# Minibinder mutations against a bacterial MoaD/ThiS family protein

The binder covers a stretch of β-strands on a bacterial MoaD/ThiS family protein, along with neighboring loops, the start of a helix and part of the C-terminal tail. This surface is largely nonpolar, with several charged side chains. The 87-residue binder meets it mainly through helices 1 and 2 and the loop between them.

Target sequence: MESNWDGSASPFQKERKLAHVTLPRSLSEKVEGELELEVDARNVRALIRALDLRFPGIGEILSGQTAVAIDGEILSEAGIEPLSAQSEVHFLPRVGGG

Starting binder sequence: QSPKEEAELAKRLKRDKKLIEKAVGLAKANEDKEDIADILDFLKLLFKKAKAFKAKFADNKKYADDIDETLRRFRNGIALLEYLIAQ

Folding the sequences together gives this model.
């Protein structure tokens, strides 16, 4: 068995690729200016939960007041949508009831 | 280009047109200009990516008109959102 670092990436880096997340400007204060983040999550529901753990309170906003785009596609129902390695996720402002 | 690459191009062009419509719809529903600006930034990013993707098909005459139409729709959507912010 070959356990060396073969020049592509370490074993842990090869196994773990993070979603790149962009948040709306209105959350800037709540996320201390971190509007672009890398998060390890297998689907959008898990992504929102991970973000809420890091920044308490934003999960409710992301669930109720944003539209989600994954890799340039705006989704109608995103909660269980799987994320792949290197997925690009944008949370976009949405007017409730509009 | 291979049939697989052309099929992917066709899917991307259809996806981009739908995305532009949805992004414009989101922006029109918003009253807050900062929120519209977030959607504008997203649309500009995807326009940049669409231009880069088109470059891979620069010699493809079969899809040239559809590519140009898609890029025109990006420009028109961006101009509309900029207009909404300026009001």
């Amino acid at each position: 068995m070959e356990s060396n670092w073969d020049g592509s990436a370490s074993p842990f880096q090869k196994e773990r690729k993070l979603a790149h997340v962009t948040l709306p400007r209105s959350l800037s204060e709540k996320v201390e200016g971190e509007l672009e983040l890398e998060v390890d999550a297998r689907n959008v529901r898990a992504l929102i939960r991970a973000l809420d753990l890091r920044f308490p309170g934003i999960g409710e906003i992301l669930s109720g007041q944003t539209a989600v785009a994954i890799d340039g596609e705006i989704l109608s129902e995103a909660g269980i949508e799987p994320l792949s390695a290197q997925s690009e996720v944008h949370f976009l402002p949405r007017v409730g009831g509009g | 280009q291979s049939p697989k690459e052309e099929a992917e191009l066709a899917k991307r062009l259809k996806r981009d047109k739908k995305l532009i419509e949805k992004a414009v719809g989101l922006a029109k529903a918003n009253e807050d200009k900062e929120d519209i600006a977030d959607i504008l930034d997203f649309l500009k990013l995807l326009f940049k990516k669409a231009k880069a993707f088109k470059a891979k098909f620069a010699d493809n005459k079969k899809y040239a008109d559809d590519i140009d139409e898609t890029l025109r729709r990006f420009r028109n959507g961006i101009a509309l959102l900029e207009y909404l912010i300026a009001q």

All structures and binding effects here come from computation and would need testing at the bench. Each variant adds one binder mutation to the running best, initially the starting design, and is compared with it.

## 1. D38T

Binder Asp38 lies in helix 2 against target Pro24, Arg25 and Pro93, forming a salt bridge with Arg25 and a hydrogen bond to its backbone. D38T is predicted to be strongly deleterious. Threonine keeps the proline contacts and hydrogen bond but loses the salt bridge. The missing charge probably matters, and new contacts elsewhere do not compensate.

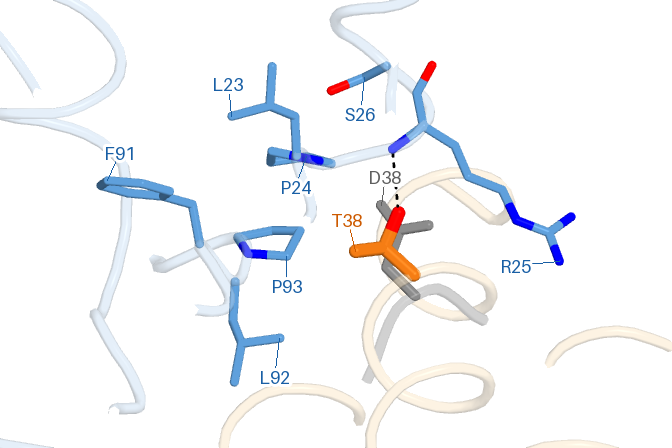
D38T near target Pro24, Arg25 and Pro93, with the old side chain gray, the new one orange and target residues blue. In every panel, a dashed line is a polar contact in that particular model; the discussion ignores those that don't recur across predictions.

## 2. D35P

Binder Asp35, early in helix 2, rests against target Pro93. Proline here is predicted to be highly deleterious. The Pro93 contact survives, but binder Leu26 loses target Arg94, suggesting a disturbance that spreads beyond the mutated site.

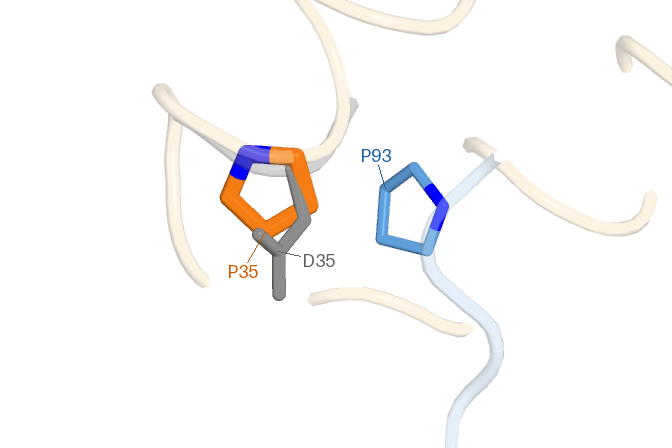
D35P beside target Pro93.

## 3. D35T

The same aspartate next to target Pro93 becomes threonine, which is neutral and β-branched. The predicted effect is strongly deleterious. The binder cannot be placed reliably, so there are no contacts to explain the result.

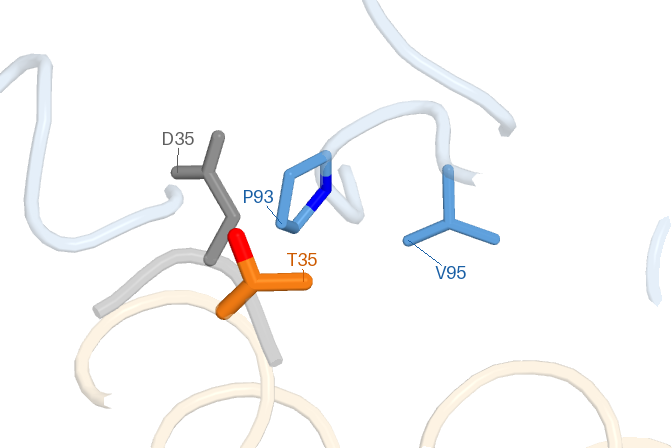
D35T with target Pro93 and Val95.

## 4. E34D

Binder Glu34 in helix 2 lies against target Arg25, and E34D shortens it by one methylene. The change is predicted to be neutral and is not kept. Asp34 only grazes Arg25, so close packing here seems dispensable, at least while the charge remains.

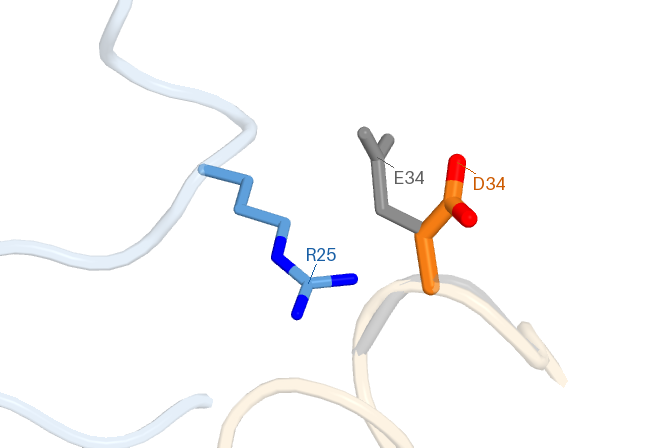
E34D near target Arg25.

## 5. A23G

Binder Ala23 in helix 1 makes only marginal contact with target Ile74. Removing its methyl group is predicted to be severely deleterious. Gly23 has no persistent target contact and the binder moves, with Lys22 losing target Ile74 and Leu26 trading target Ala67 for Val95. Glycine's flexibility may weaken the helix that positions both residues.

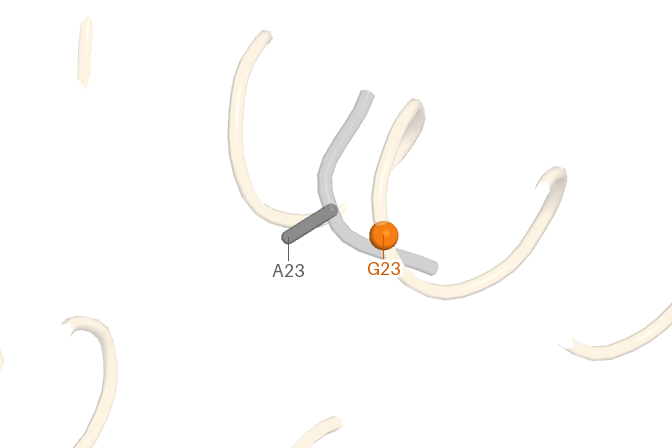
A23G with the old binder overlaid on the new pose and no target residue near enough to draw.

## 6. A29P

Binder Ala29, in the connecting loop, just brushes target Val95. A29P is predicted to be beneficial and becomes the running best. The proline ring settles against Val95, plausibly adding nonpolar contact while restraining the loop.

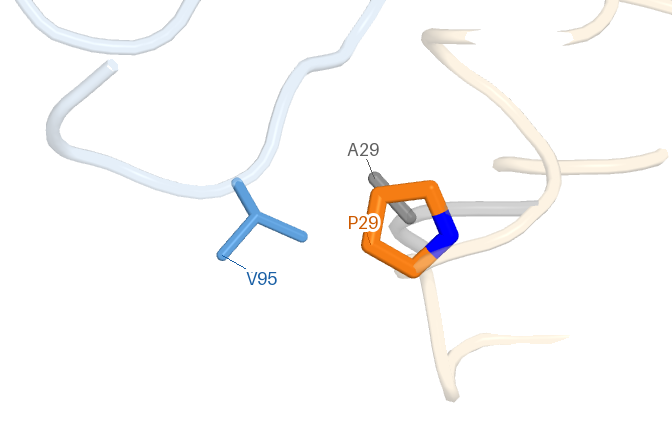
A29P beside target Val95.

## 7. P29V

Valine replaces the binder's new Pro29, which contacts target Val95. The prediction is strongly deleterious. Val29 still meets Val95, but binder Leu26 loses target Leu92 and Arg94. Nonpolar contact alone seems insufficient, and proline's backbone restraint may help position the nearby helix.

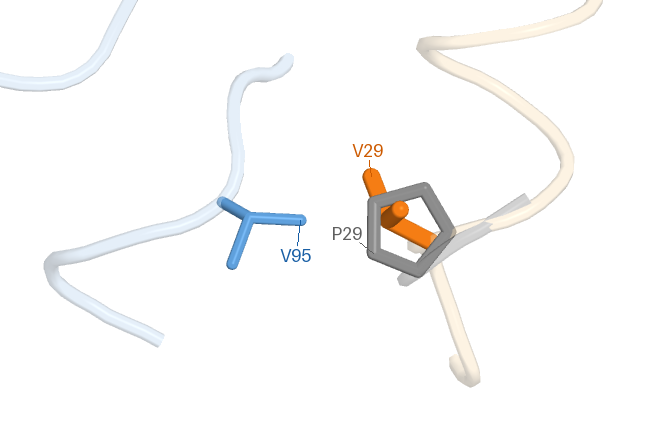
P29V beside target Val95.

## 8. L26A

Binder Leu26 in helix 1 nestles among target Ala67, Leu92 and Arg94. Trimming it to alanine is predicted to be highly deleterious. Ala26 touches target Val95 instead, while binder Lys22 loses target Ile74 and binder Asn30 loses Val95. Alanine is probably too small to anchor the helix on this patch.

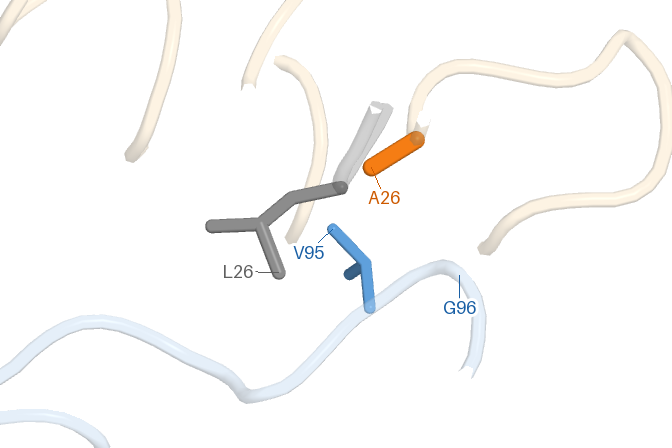
L26A near target Val95 and Gly96, with the old binder overlaid on the new pose.

## 9. K22Y

Binder Lys22 in helix 1 lies along target Ile74 and hydrogen-bonds to its backbone. For tyrosine, a large deleterious effect is predicted. The ring still touches Ile74, but the hydrogen bond disappears and binder Leu26 leaves its patch for target Val95. That bond may hold helix 1 in register.

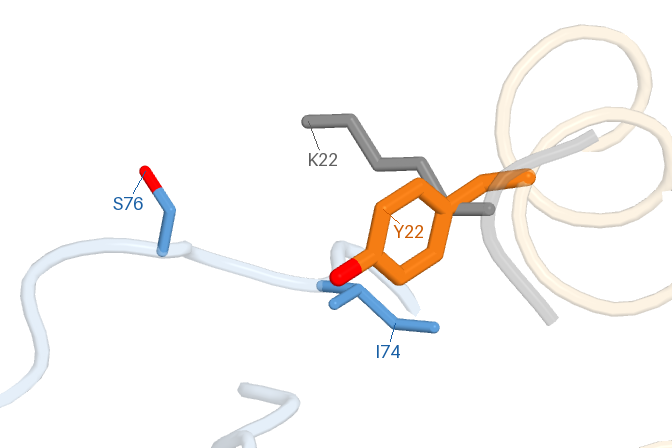
K22Y with target Ile74 and Ser76.

## 10. K22M

Methionine resembles binder Lys22 in shape but lacks the amino group available to bond with target Ile74. K22M is predicted to be strongly deleterious. Met22 makes no lasting target contact, the binder is repositioned and its Leu26 again moves to target Val95. Both substitutions suggest that lysine's polar tip matters.

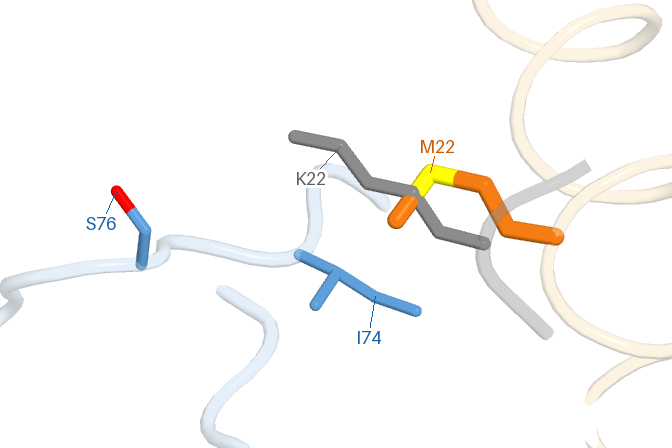
K22M with target Ile74 and Ser76.

## 11. F42I

From helix 2, binder Phe42 spans target Ala69, Ile74, His90 and Leu92. Isoleucine in its place is predicted to be severely deleterious. No dependable binding pose emerges. A smaller, branched side chain presumably cannot cover this central surface as the flat ring does.

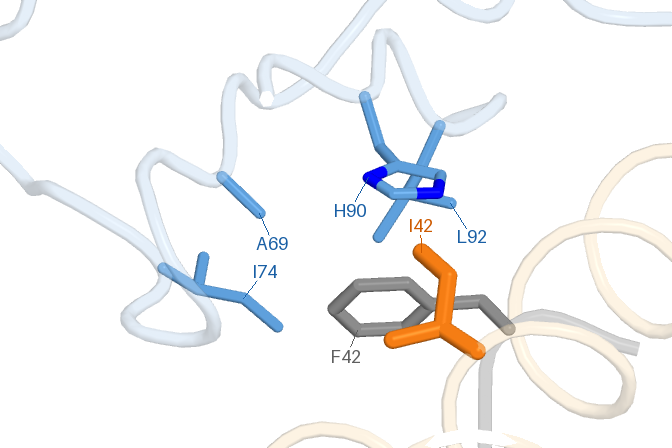
F42I overlaid on the earlier design's pose, with target Ala69, Ile74, His90 and Leu92.

## 12. K49L

Binder Lys49, farther along helix 2, forms a salt bridge with target Glu88. K49L is predicted to be highly deleterious. Leucine finds no stable partner, and binder Leu26 and Asn30 lose target Arg94 and Val95, respectively. The charge pair likely steadies the binder from this end.

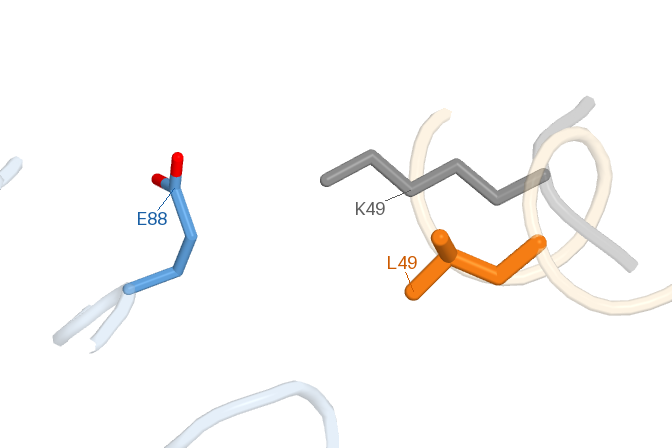
K49L near target Glu88.

## 13. L26E

This variant puts a carboxylate where binder Leu26 meets target Ala67, Leu92 and Arg94. It is predicted to be strongly deleterious. The binder reorients, and Glu26 contacts target Val95 and Gly96, hydrogen-bonding to the latter's backbone. As with alanine, binder Lys22 loses target Ile74, suggesting that this site needs nonpolar bulk.

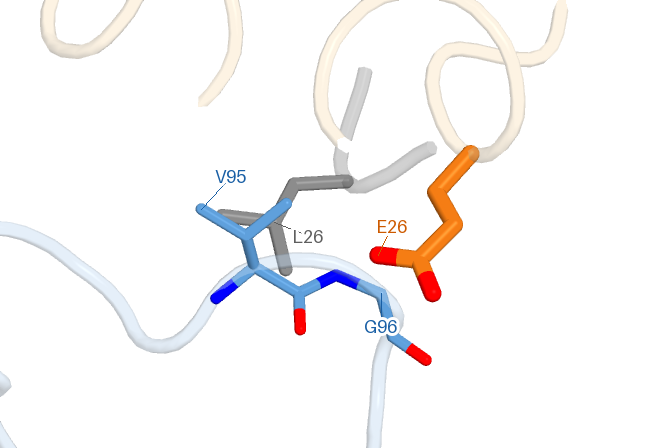
L26E near target Val95 and Gly96, with the old binder overlaid on the new pose.

## 14. D35E

D35E lengthens binder Asp35, beside target Pro93, while preserving its charge. The predicted effect is severely deleterious. Glu35 still touches Pro93, but binder Leu26 loses target Arg94, as it does with proline here. Aspartate's particular geometry may matter, although the contacts do not show how.

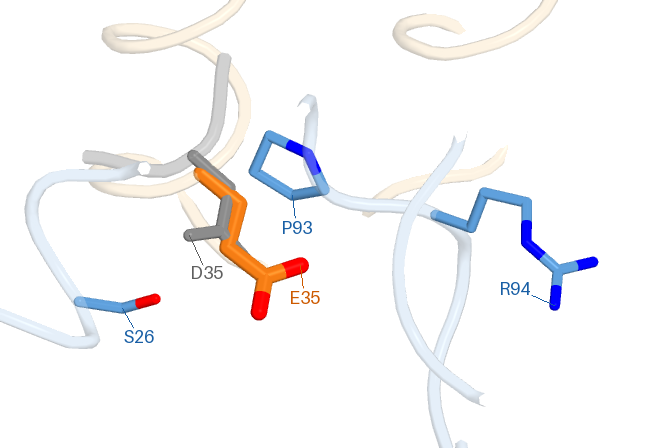
D35E with target Ser26, Pro93 and Arg94.

## 15. P29H

Histidine, a polar aromatic residue, replaces binder Pro29 against target Val95. This is predicted to be deleterious. His29 only skims Val95, and binder Arg15 loses a contact with target Glu73. Poorer packing and a freer loop could both contribute.

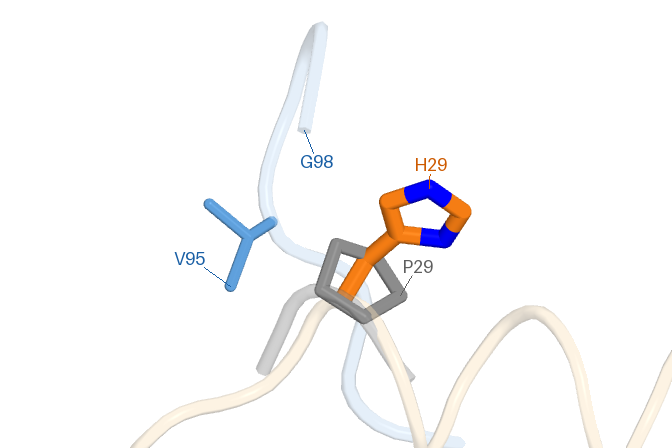
P29H with target Val95 and Gly98.

## 16. P29M

Binder Pro29, the loop's contact with target Val95, becomes a flexible methionine. The mutation is predicted to be strongly deleterious. Met29 reaches Val95, yet binder Arg15 again loses target Glu73. As with valine, preserving that contact is not enough, which points to proline's effect on the backbone.

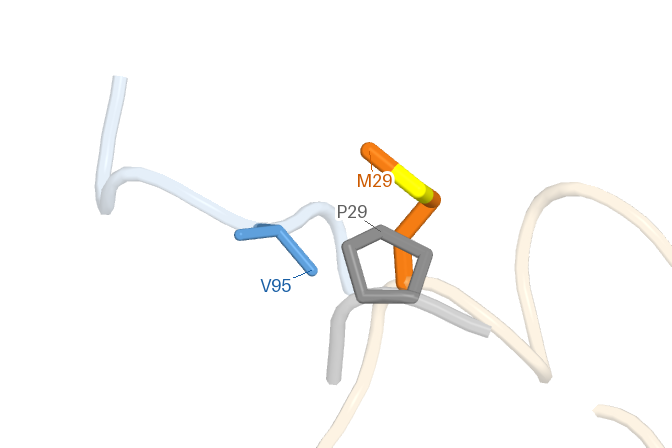
P29M beside target Val95.

## 17. L19A

Binder Leu19 in helix 1, which starts out against target Gly72, contacts Ile74 in the running best. Shortening it to alanine is predicted to be beneficial, and the mutation is kept. Ala19 touches those residues only lightly, while binder Arg15 and Phe42 gain contact with Gly72. Less bulk may let the target loop sit closer to both helices.

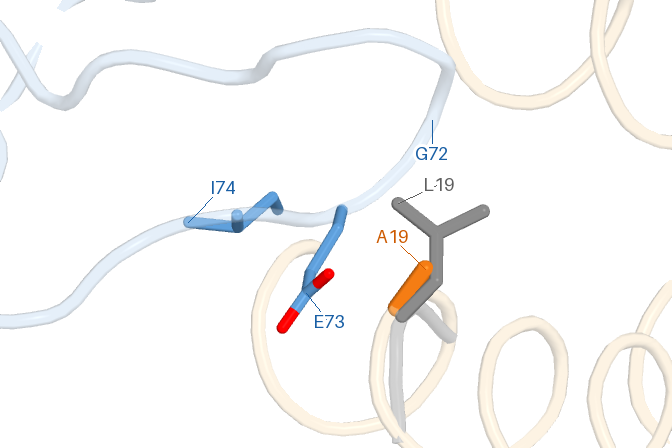
L19A with target Gly72, Glu73 and Ile74.

## The resulting design

The overall best is L19A+A29P. It is predicted to improve greatly on the starting design, and its interface is modelled with confidence.

Final binder sequence: QSPKEEAELAKRLKRDKKAIEKAVGLAKPNEDKEDIADILDFLKLLFKKAKAFKAKFADNKKYADDIDETLRRFRNGIALLEYLIAQ

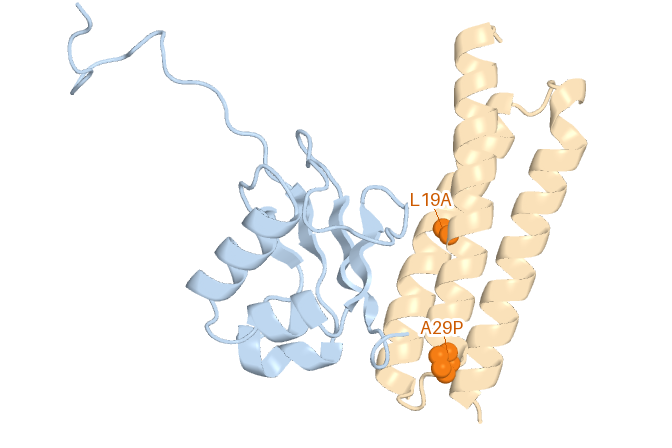
The whole final complex, with the target pale blue, the binder pale orange and the side chains changed by L19A+A29P as orange spheres.

## What this target wants from a binder

The predictions favor a nonpolar center, with binder Phe42 across target Ala69, Ile74, His90 and Leu92, and binder Leu26 against target Ala67, Leu92 and Arg94. Around it they favor specific polar links: binder Lys22 to the backbone of target Ile74, binder Asp38 to target Arg25, and binder Lys49 to target Glu88. Binder Arg15 also bonds to the backbone of target Asp71, and binder Asp41 pairs with target Arg25, but neither position is varied here.

On the binder, the preferred supporting residues are proline at 29, a small alanine at 19 and aspartate at 35, while position 34 accepts either acidic residue. The predictions argue against shrinking the nonpolar anchors, putting a negative charge at 26, neutralizing 22, 38 or 49, or placing glycine at 23. Keeping a local contact is often insufficient, since many deleterious variants also disturb Leu26 or Lys22 elsewhere in the interface.